# A nanobody against a RelE/StbE family toxin

The target was a bacterial mRNA interferase toxin of the RelE/StbE family, from a type II toxin-antitoxin system.

Target sequence: MEIKFTNKAQKQYANLPHTIQKKVDKQIVFLLQDHRHPSLNAKKYSTATGDLWQARIDKSYRLYFFIENPHYIVVSVINHPK

Starting nanobody, numbered sequentially along the chain: QVQLVETGGGLVQPGGSLRLSCAASGFTLIIIVLGWARQVPGKGLEWVSYIDSDGDTWYQDSVKGRFTISRDNAKSTVYLQMNSLKPEDTAVYYCATVYWDPAENIIKVSWGQGTQVTVSS

Every effect on binding described here, like every structure, was computed rather than measured.

## CDR2 on the helix and CDR3 on the strand

The first candidate combined Tyr50Asp and Trp58Met in the binder's CDR2, where Tyr50 lay against the target's Val29 and Trp58 against its Phe30. Of the two, the starting design and this variant, the better predicted binder was the starting design, by far, so it remained the working design. The variant could not be placed reliably on the target. Trading aromatic rings for a charge and a flexible chain probably suited this hydrophobic stretch of helix poorly.

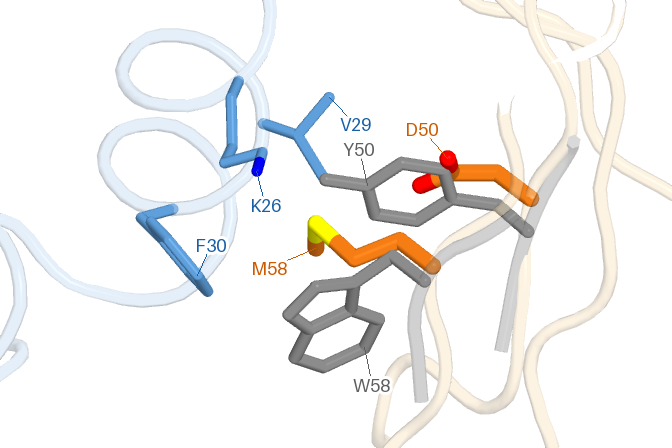
Tyr50Asp and Trp58Met, with old side chains in gray, new ones in orange, and the target's Lys26, Val29 and Phe30 in blue. Throughout, dashed lines are the polar contacts of just the one model drawn; the text counts only contacts that most of the models share.

Asp52Tyr and Trp100Met replaced an aspartate that formed a salt bridge with the target's Lys22 and a CDR3 tryptophan resting on its Phe5. According to the prediction, they made the binder much worse at holding the target. Tyr52 met the target's Asp25 and Lys26 instead, Met100 only grazed its Gln10, and the binder's Trp47 and Asp54 lost hydrogen bonds. Either the missing charge pair or the missing aromatic contact could have been responsible.

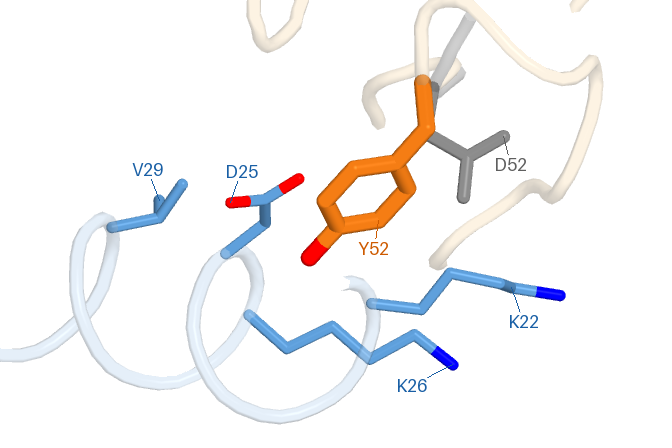
Asp52Tyr beside the target's Lys22, Asp25, Lys26 and Val29.

Asp52Glu lengthened the same partner of Lys22 and came with Ile107Leu. In CDR3, Ile107 shared a backbone hydrogen bond with the target's Ile3 and packed against its Phe5 and Ile28. Relative to the working design, the pair was predicted to bind far worse. No dependable bound structure emerged, so contacts could not explain the loss.

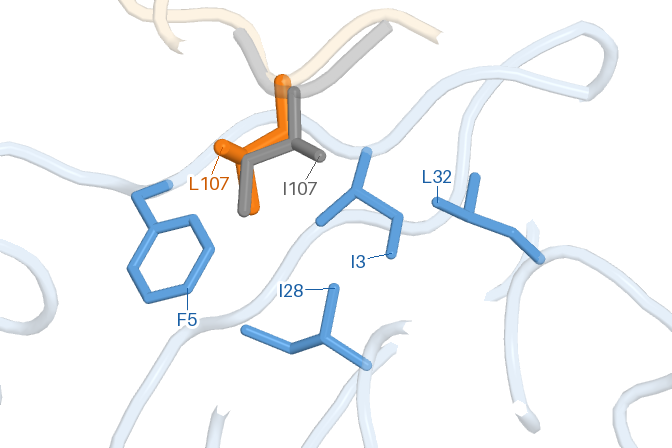
Ile107Leu, from the paired candidate, among the target's Ile3, Phe5, Ile28 and Leu32.

Ile107Leu was then tried alone at this site between the target's strand and helix. Our model estimated that it diminished binding. Leucine kept the same hydrogen bond and neighbours, which suggested that the site preferred the shape of isoleucine, branched closer to the backbone. The milder loss also implied that Asp52Glu had added to the previous one.

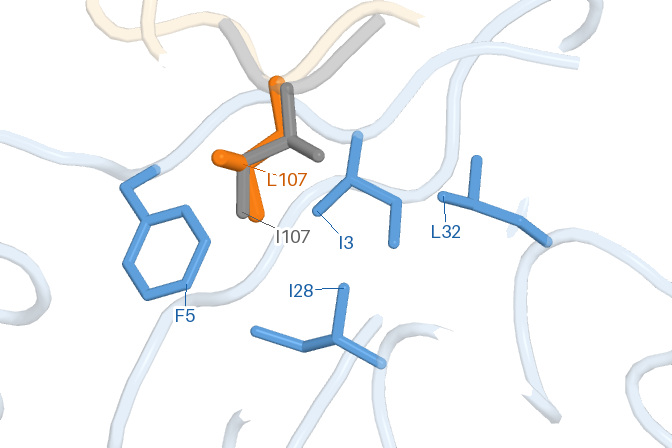
Ile107Leu alone, with the target's Ile3, Phe5, Ile28 and Leu32.

Tyr50Glu changed the ring over the target's Val29, while Asp54Ile replaced a residue hydrogen-bonded to its His18 and salt-bridged to its Lys22. Between this variant and the working design, the prediction strongly favored the working design. The variant's position on the target was uncertain. Plausibly, it put an acid against a nonpolar surface while removing one from beside a positive charge.

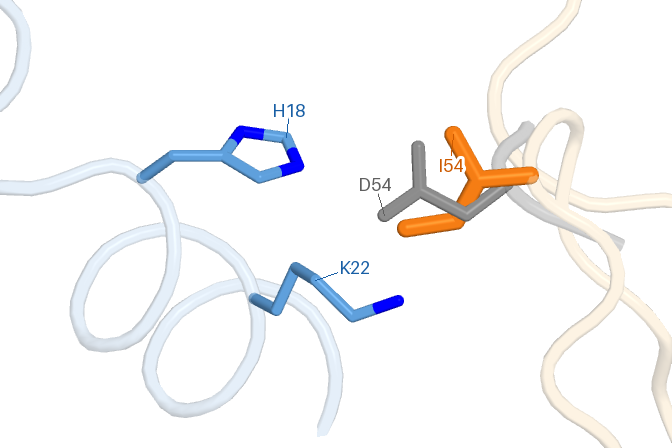
Asp54Ile, laid onto the earlier design's pose, near the target's His18 and Lys22.

## The strand at Glu2 and the middle of the helix

Ile106Val and Lys108Arg lay along the target's strand, where Ile106 touched its Glu2 and Lys4, and Lys108 touched its Glu2. The prediction had the binder holding the target better, and both replacements entered the working design. Val106 kept the same neighbours, and Arg108 added a salt bridge to Glu2. Arginine's broad charged group may have reached the carboxylate more easily, although neither replacement was tested alone.

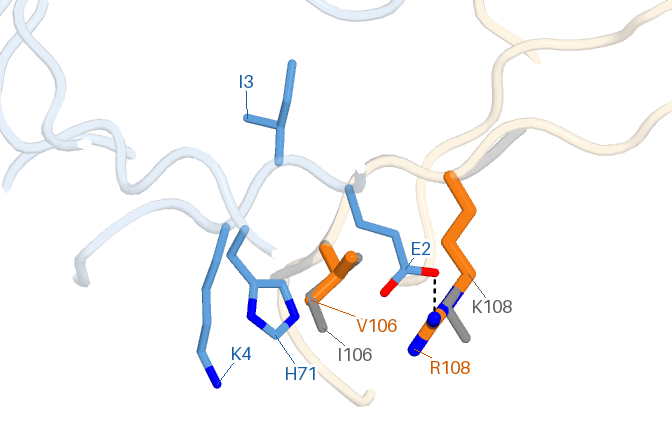
Ile106Val and Lys108Arg with the target's Glu2, Ile3, Lys4 and His71.

Ile32Gly removed a CDR1 side chain that leaned on the target's Asp25, and Glu104Asp shortened a CDR3 residue with no persistent target contact. Relative to the working design, this candidate was expected to bind far worse. Neither new residue engaged the target steadily. The binder's Trp100 left the target's Phe5 and its Trp47 lost a hydrogen bond to the target's Gln33, though Ile107 gained packing on the strand. Glycine may have both opened a gap and loosened its loop.

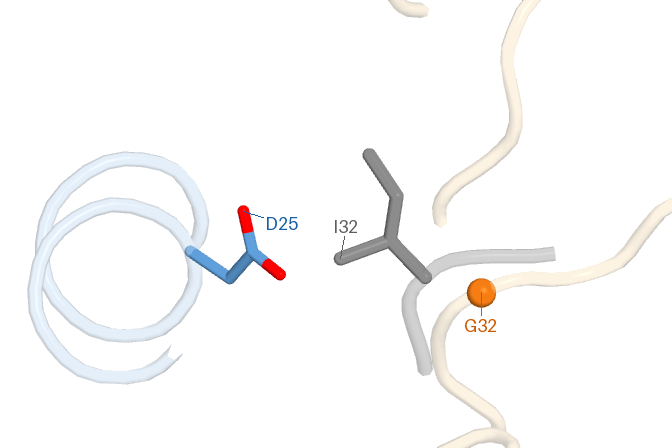
Ile32Gly next to the target's Asp25.

Tyr50Glu was next paired with Val98Thr, at binder positions that covered the target's Val29 and Leu32, respectively. Our model estimated that they greatly diminished binding, and it found no convincing way to seat the variant. Both brought polar groups to a hydrophobic face, a likely cost. Every candidate with an acid at position 50 fared badly, but each carried another replacement too.

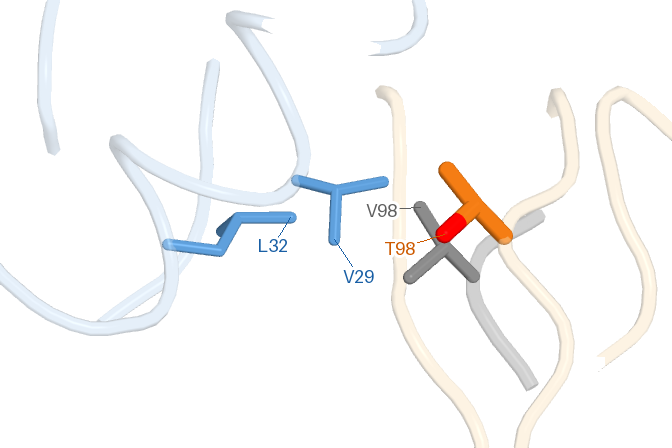
Val98Thr facing the target's Val29 and Leu32.

Val33Tyr enlarged a CDR1 residue resting on the target's Val29, and Ile107Met altered the contact with its Phe5 and Ile28. Of the two designs, the working design was by far the better predicted binder. The variant gave no trustworthy complex to inspect. Tyrosine may have crowded the helix, or methionine may have fitted less snugly than isoleucine.

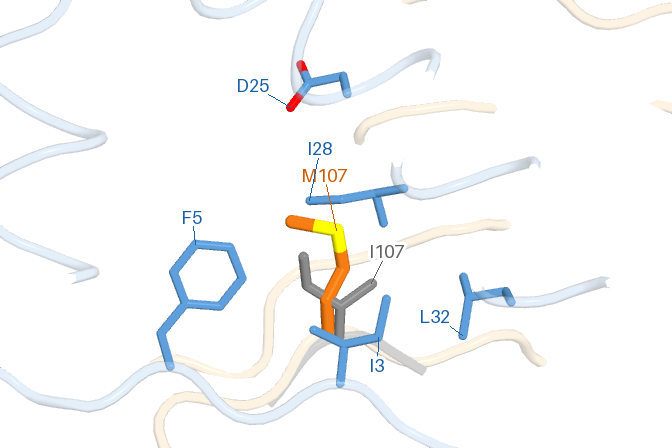
Ile107Met among the target's Ile3, Phe5, Asp25, Ile28 and Leu32.

## CDR3 around the target's Phe5 and Leu32

Asn105Leu changed a binder residue whose backbone bonded to that of the target's Phe5 and which also touched its Gln10. According to the prediction, the binder became no better or worse at holding the target, and Asn105 stayed. Leucine preserved those contacts and reached the target's Asn7, while the binder's Leu45 lost a backbone hydrogen bond to the target's Gln33. The backbone pairing probably mattered more here than the side chain's polarity.

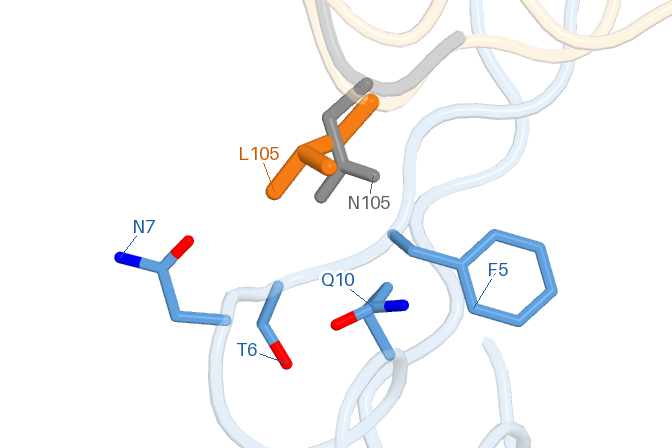
Asn105Leu beside the target's Phe5, Thr6, Asn7 and Gln10.

Val98Leu and Ile107His replaced the valine on the target's Leu32 and the isoleucine against its Phe5 and Ile28. Compared with the working design, they were predicted to bind much worse. Leu98 shifted to the target's Ile28 and Val29, and His107 kept its backbone bond and Phe5 but lost Ile28. The binder's Trp100 also left Phe5, and its Trp47 lost a hydrogen bond. A polar ring and a larger neighbour may have disturbed the hydrophobic fit.

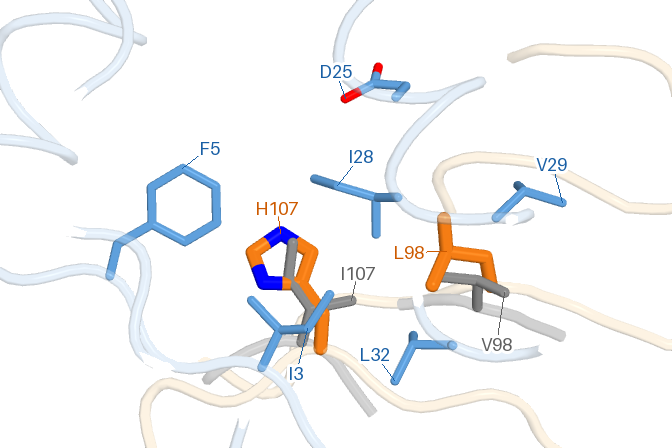
Val98Leu and Ile107His with the target's Ile3, Phe5, Ile28, Val29 and Leu32.

Asn105Phe put a ring at the position next to the target's Phe5 and Gln10. Our model estimated that it weakened binding. Phenylalanine still touched Gln10, but the backbone hydrogen bond to Phe5 was gone. Since leucine had been tolerated, the likely trouble was the ring's bulk pulling the backbones apart.

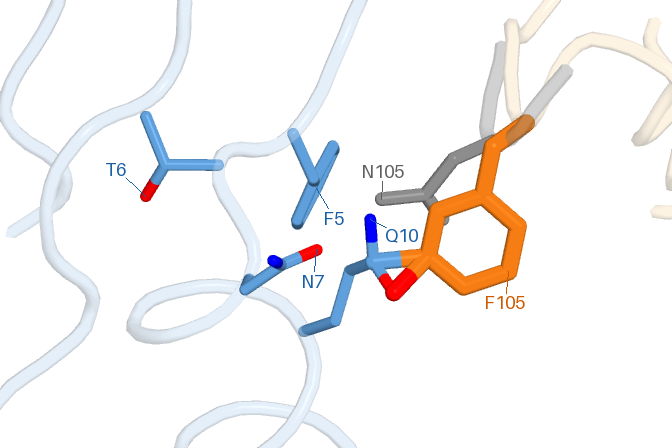
Asn105Phe beside the target's Phe5, Thr6, Asn7 and Gln10.

Val109Glu introduced a charge where the binder's valine met the target's Leu32. Of the variant and the working design, the latter was the much better binder in the prediction. Glutamate still lay against Leu32, and the binder's Trp47 lost its hydrogen bond to the backbone of the target's Val29. Holding a carboxylate against leucine probably cost it water with no opposite charge in return.

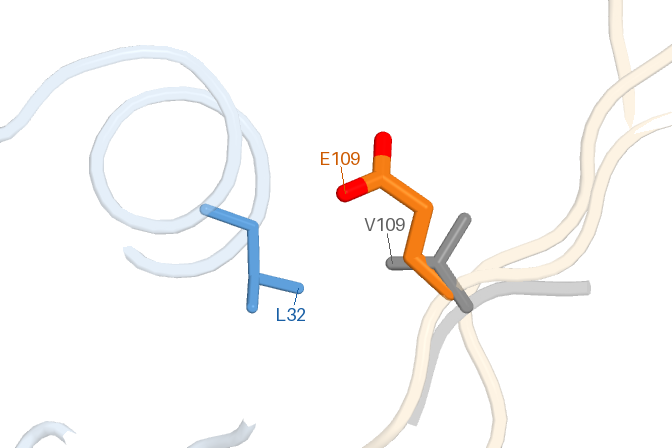
Val109Glu at the target's Leu32.

Asp52Trp and Ile107Met changed a salt-bridge partner of the target's Lys22 and the residue against its Phe5 and Ile28. The prediction made this binder far worse at holding the target. Trp52 touched Lys22 without pairing its charge, while Met107 kept its contacts and reached the target's Tyr13. The binder's Val33 came off the helix, and its Trp47 lost hydrogen bonds. The missing salt bridge was a plausible cause, though methionine could have contributed.

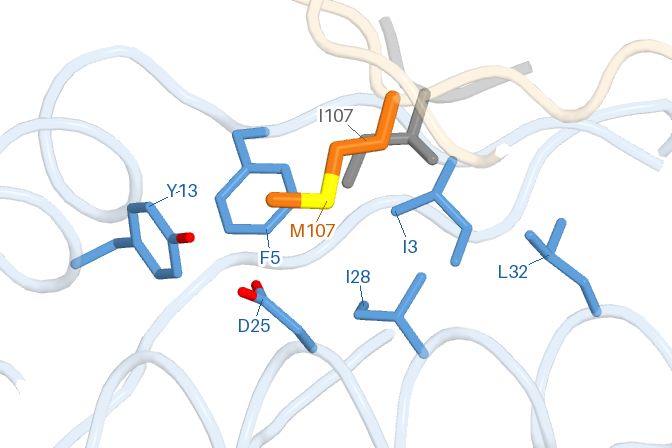
Ile107Met with the target's Ile3, Phe5, Tyr13 and Ile28.

Trp100Thr replaced a ring that by then touched the target's Phe5 and Gln10, and Arg108His replaced the arginine paired with its Glu2. Relative to the working design, the candidate was expected to bind worse. Thr100 made no lasting contact, and His108 offered Glu2 a hydrogen bond in place of the salt bridge. Elsewhere in the binder, Ile107 gained packing and Trp47 lost a hydrogen bond. Reduced aromatic cover and weaker charge pairing may both have counted.

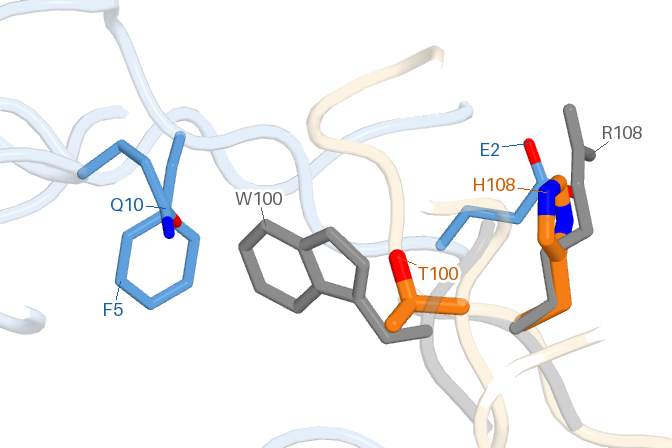
Trp100Thr and Arg108His with the target's Glu2, Phe5 and Gln10.

## The flanks of CDR3 and the CDR1 loop

Glu104Arg reversed the charge of a binder residue with no steady partner, and Val109Thr added a hydroxyl beside the target's Leu32. Our model estimated that together they boosted binding, and both joined the working design. Arg104 formed a salt bridge with the target's Glu2, while Thr109 only brushed Leu32. The binder's Trp47, Val98 and Ile107 gained packing on the target's Phe30, Val29 and Ile3, respectively, although Trp47 gave up its hydrogen bonds and its contact with the target's Gln33. The new charge pair was a likely source of the gain, but its share was not isolated.

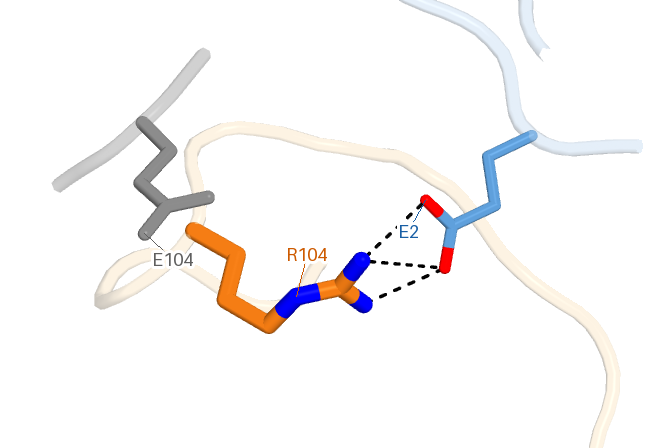
Glu104Arg and the target's Glu2.

Ile32Tyr enlarged the residue on the target's Asp25, and Arg104Phe replaced the new partner of its Glu2. Between this variant and the working design, the better predicted binder was the working design. Tyr32 stayed on Asp25, whereas Phe104 merely skimmed the target's Lys4. The lost salt bridge seemed the simplest explanation, without ruling out a cost from tyrosine.

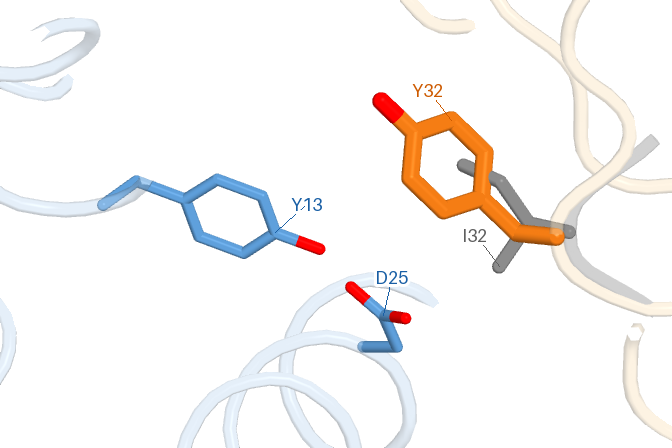
Ile32Tyr near the target's Tyr13 and Asp25.

Val98Ile and Ile107Leu altered the valine on the target's Val29 and Leu32 and the isoleucine on its Ile3, Phe5 and Ile28. According to the prediction, they left the binder much worse at holding the target, with no well-defined bound position. Ile107Leu alone had cost less in an earlier design, so extra bulk at position 98 may have compounded a poor fit.

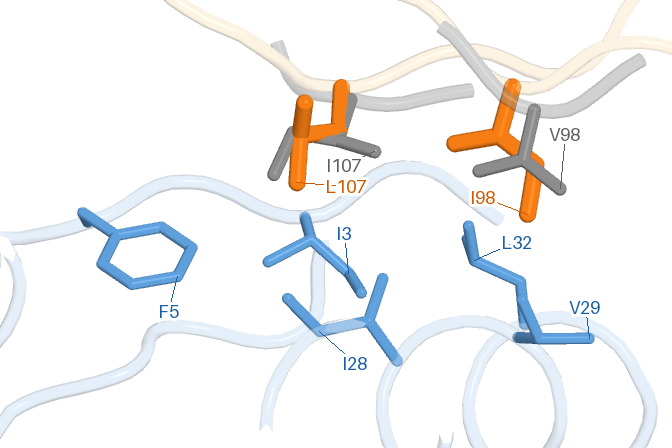
Val98Ile and Ile107Leu among the target's Ile3, Phe5, Ile28, Val29 and Leu32.

Ile31Pro changed a CDR1 residue that had no regular contact with the target. Relative to the working design, it was predicted to bind better, and it was kept. Proline made no steady contact either, so contacts did not explain the gain. Its ring may have stiffened the loop carrying the binder's Ile32 and Val33.

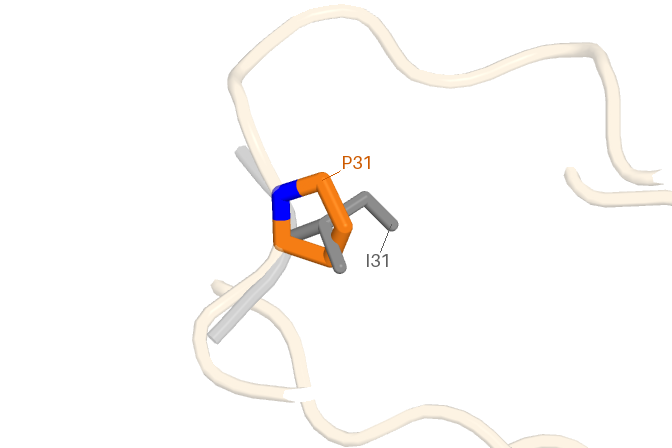
Ile31Pro, with no target residue close enough to be drawn.

## The whole interface

The best design carried Ile31Pro, Glu104Arg, Ile106Val, Lys108Arg and Val109Thr. It was predicted to bind far better than the starting nanobody, with a confidently modelled interface.

Final sequence: QVQLVETGGGLVQPGGSLRLSCAASGFTLIPIVLGWARQVPGKGLEWVSYIDSDGDTWYQDSVKGRFTISRDNAKSTVYLQMNSLKPEDTAVYYCATVYWDPARNVIRTSWGQGTQVTVSS

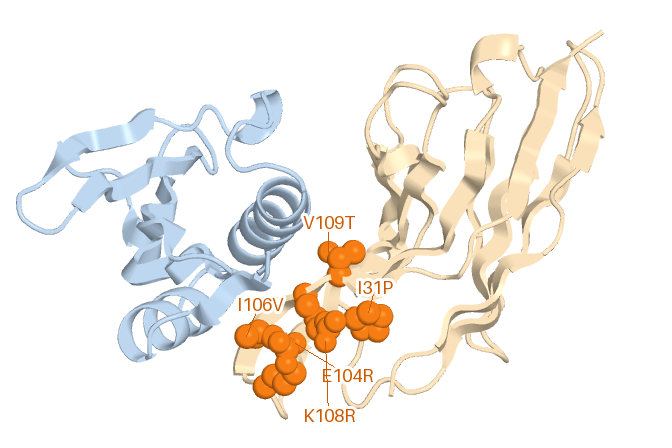
The final complex, with the target in pale blue, the binder in pale orange and the side chains that differ from the start as orange spheres.

Along the target's strand, the predictions favored a CDR3 that paired backbone to backbone, with isoleucine at 107 against the target's Ile3, Phe5 and Ile28, and tryptophan at 100 on its Phe5. On the helix, they favored hydrophobic cover of the target's Val29, Phe30 and Leu32 by the binder's Val33, Trp47, Trp58 and Val98, with Ile32 alongside. Complementary charges flanked this core: the binder's Asp52, Asp54 and Asp56 around the target's Lys22, and its Arg104 and Arg108 around the target's Glu2. Proline was favored at binder position 31 despite making no steady contact.

Single replacements in the binder argued against leucine at 107, phenylalanine at 105 and glutamate at 109, although leucine was tolerated at 105 and threonine at 109 was part of a favored pair. With less certainty, because the replacements came in pairs, the predictions also disfavored an acid at 50, loss of the aspartates at 52 and 54, smaller residues at 58 and 100, and changes of size or polarity at 32, 33 and 98.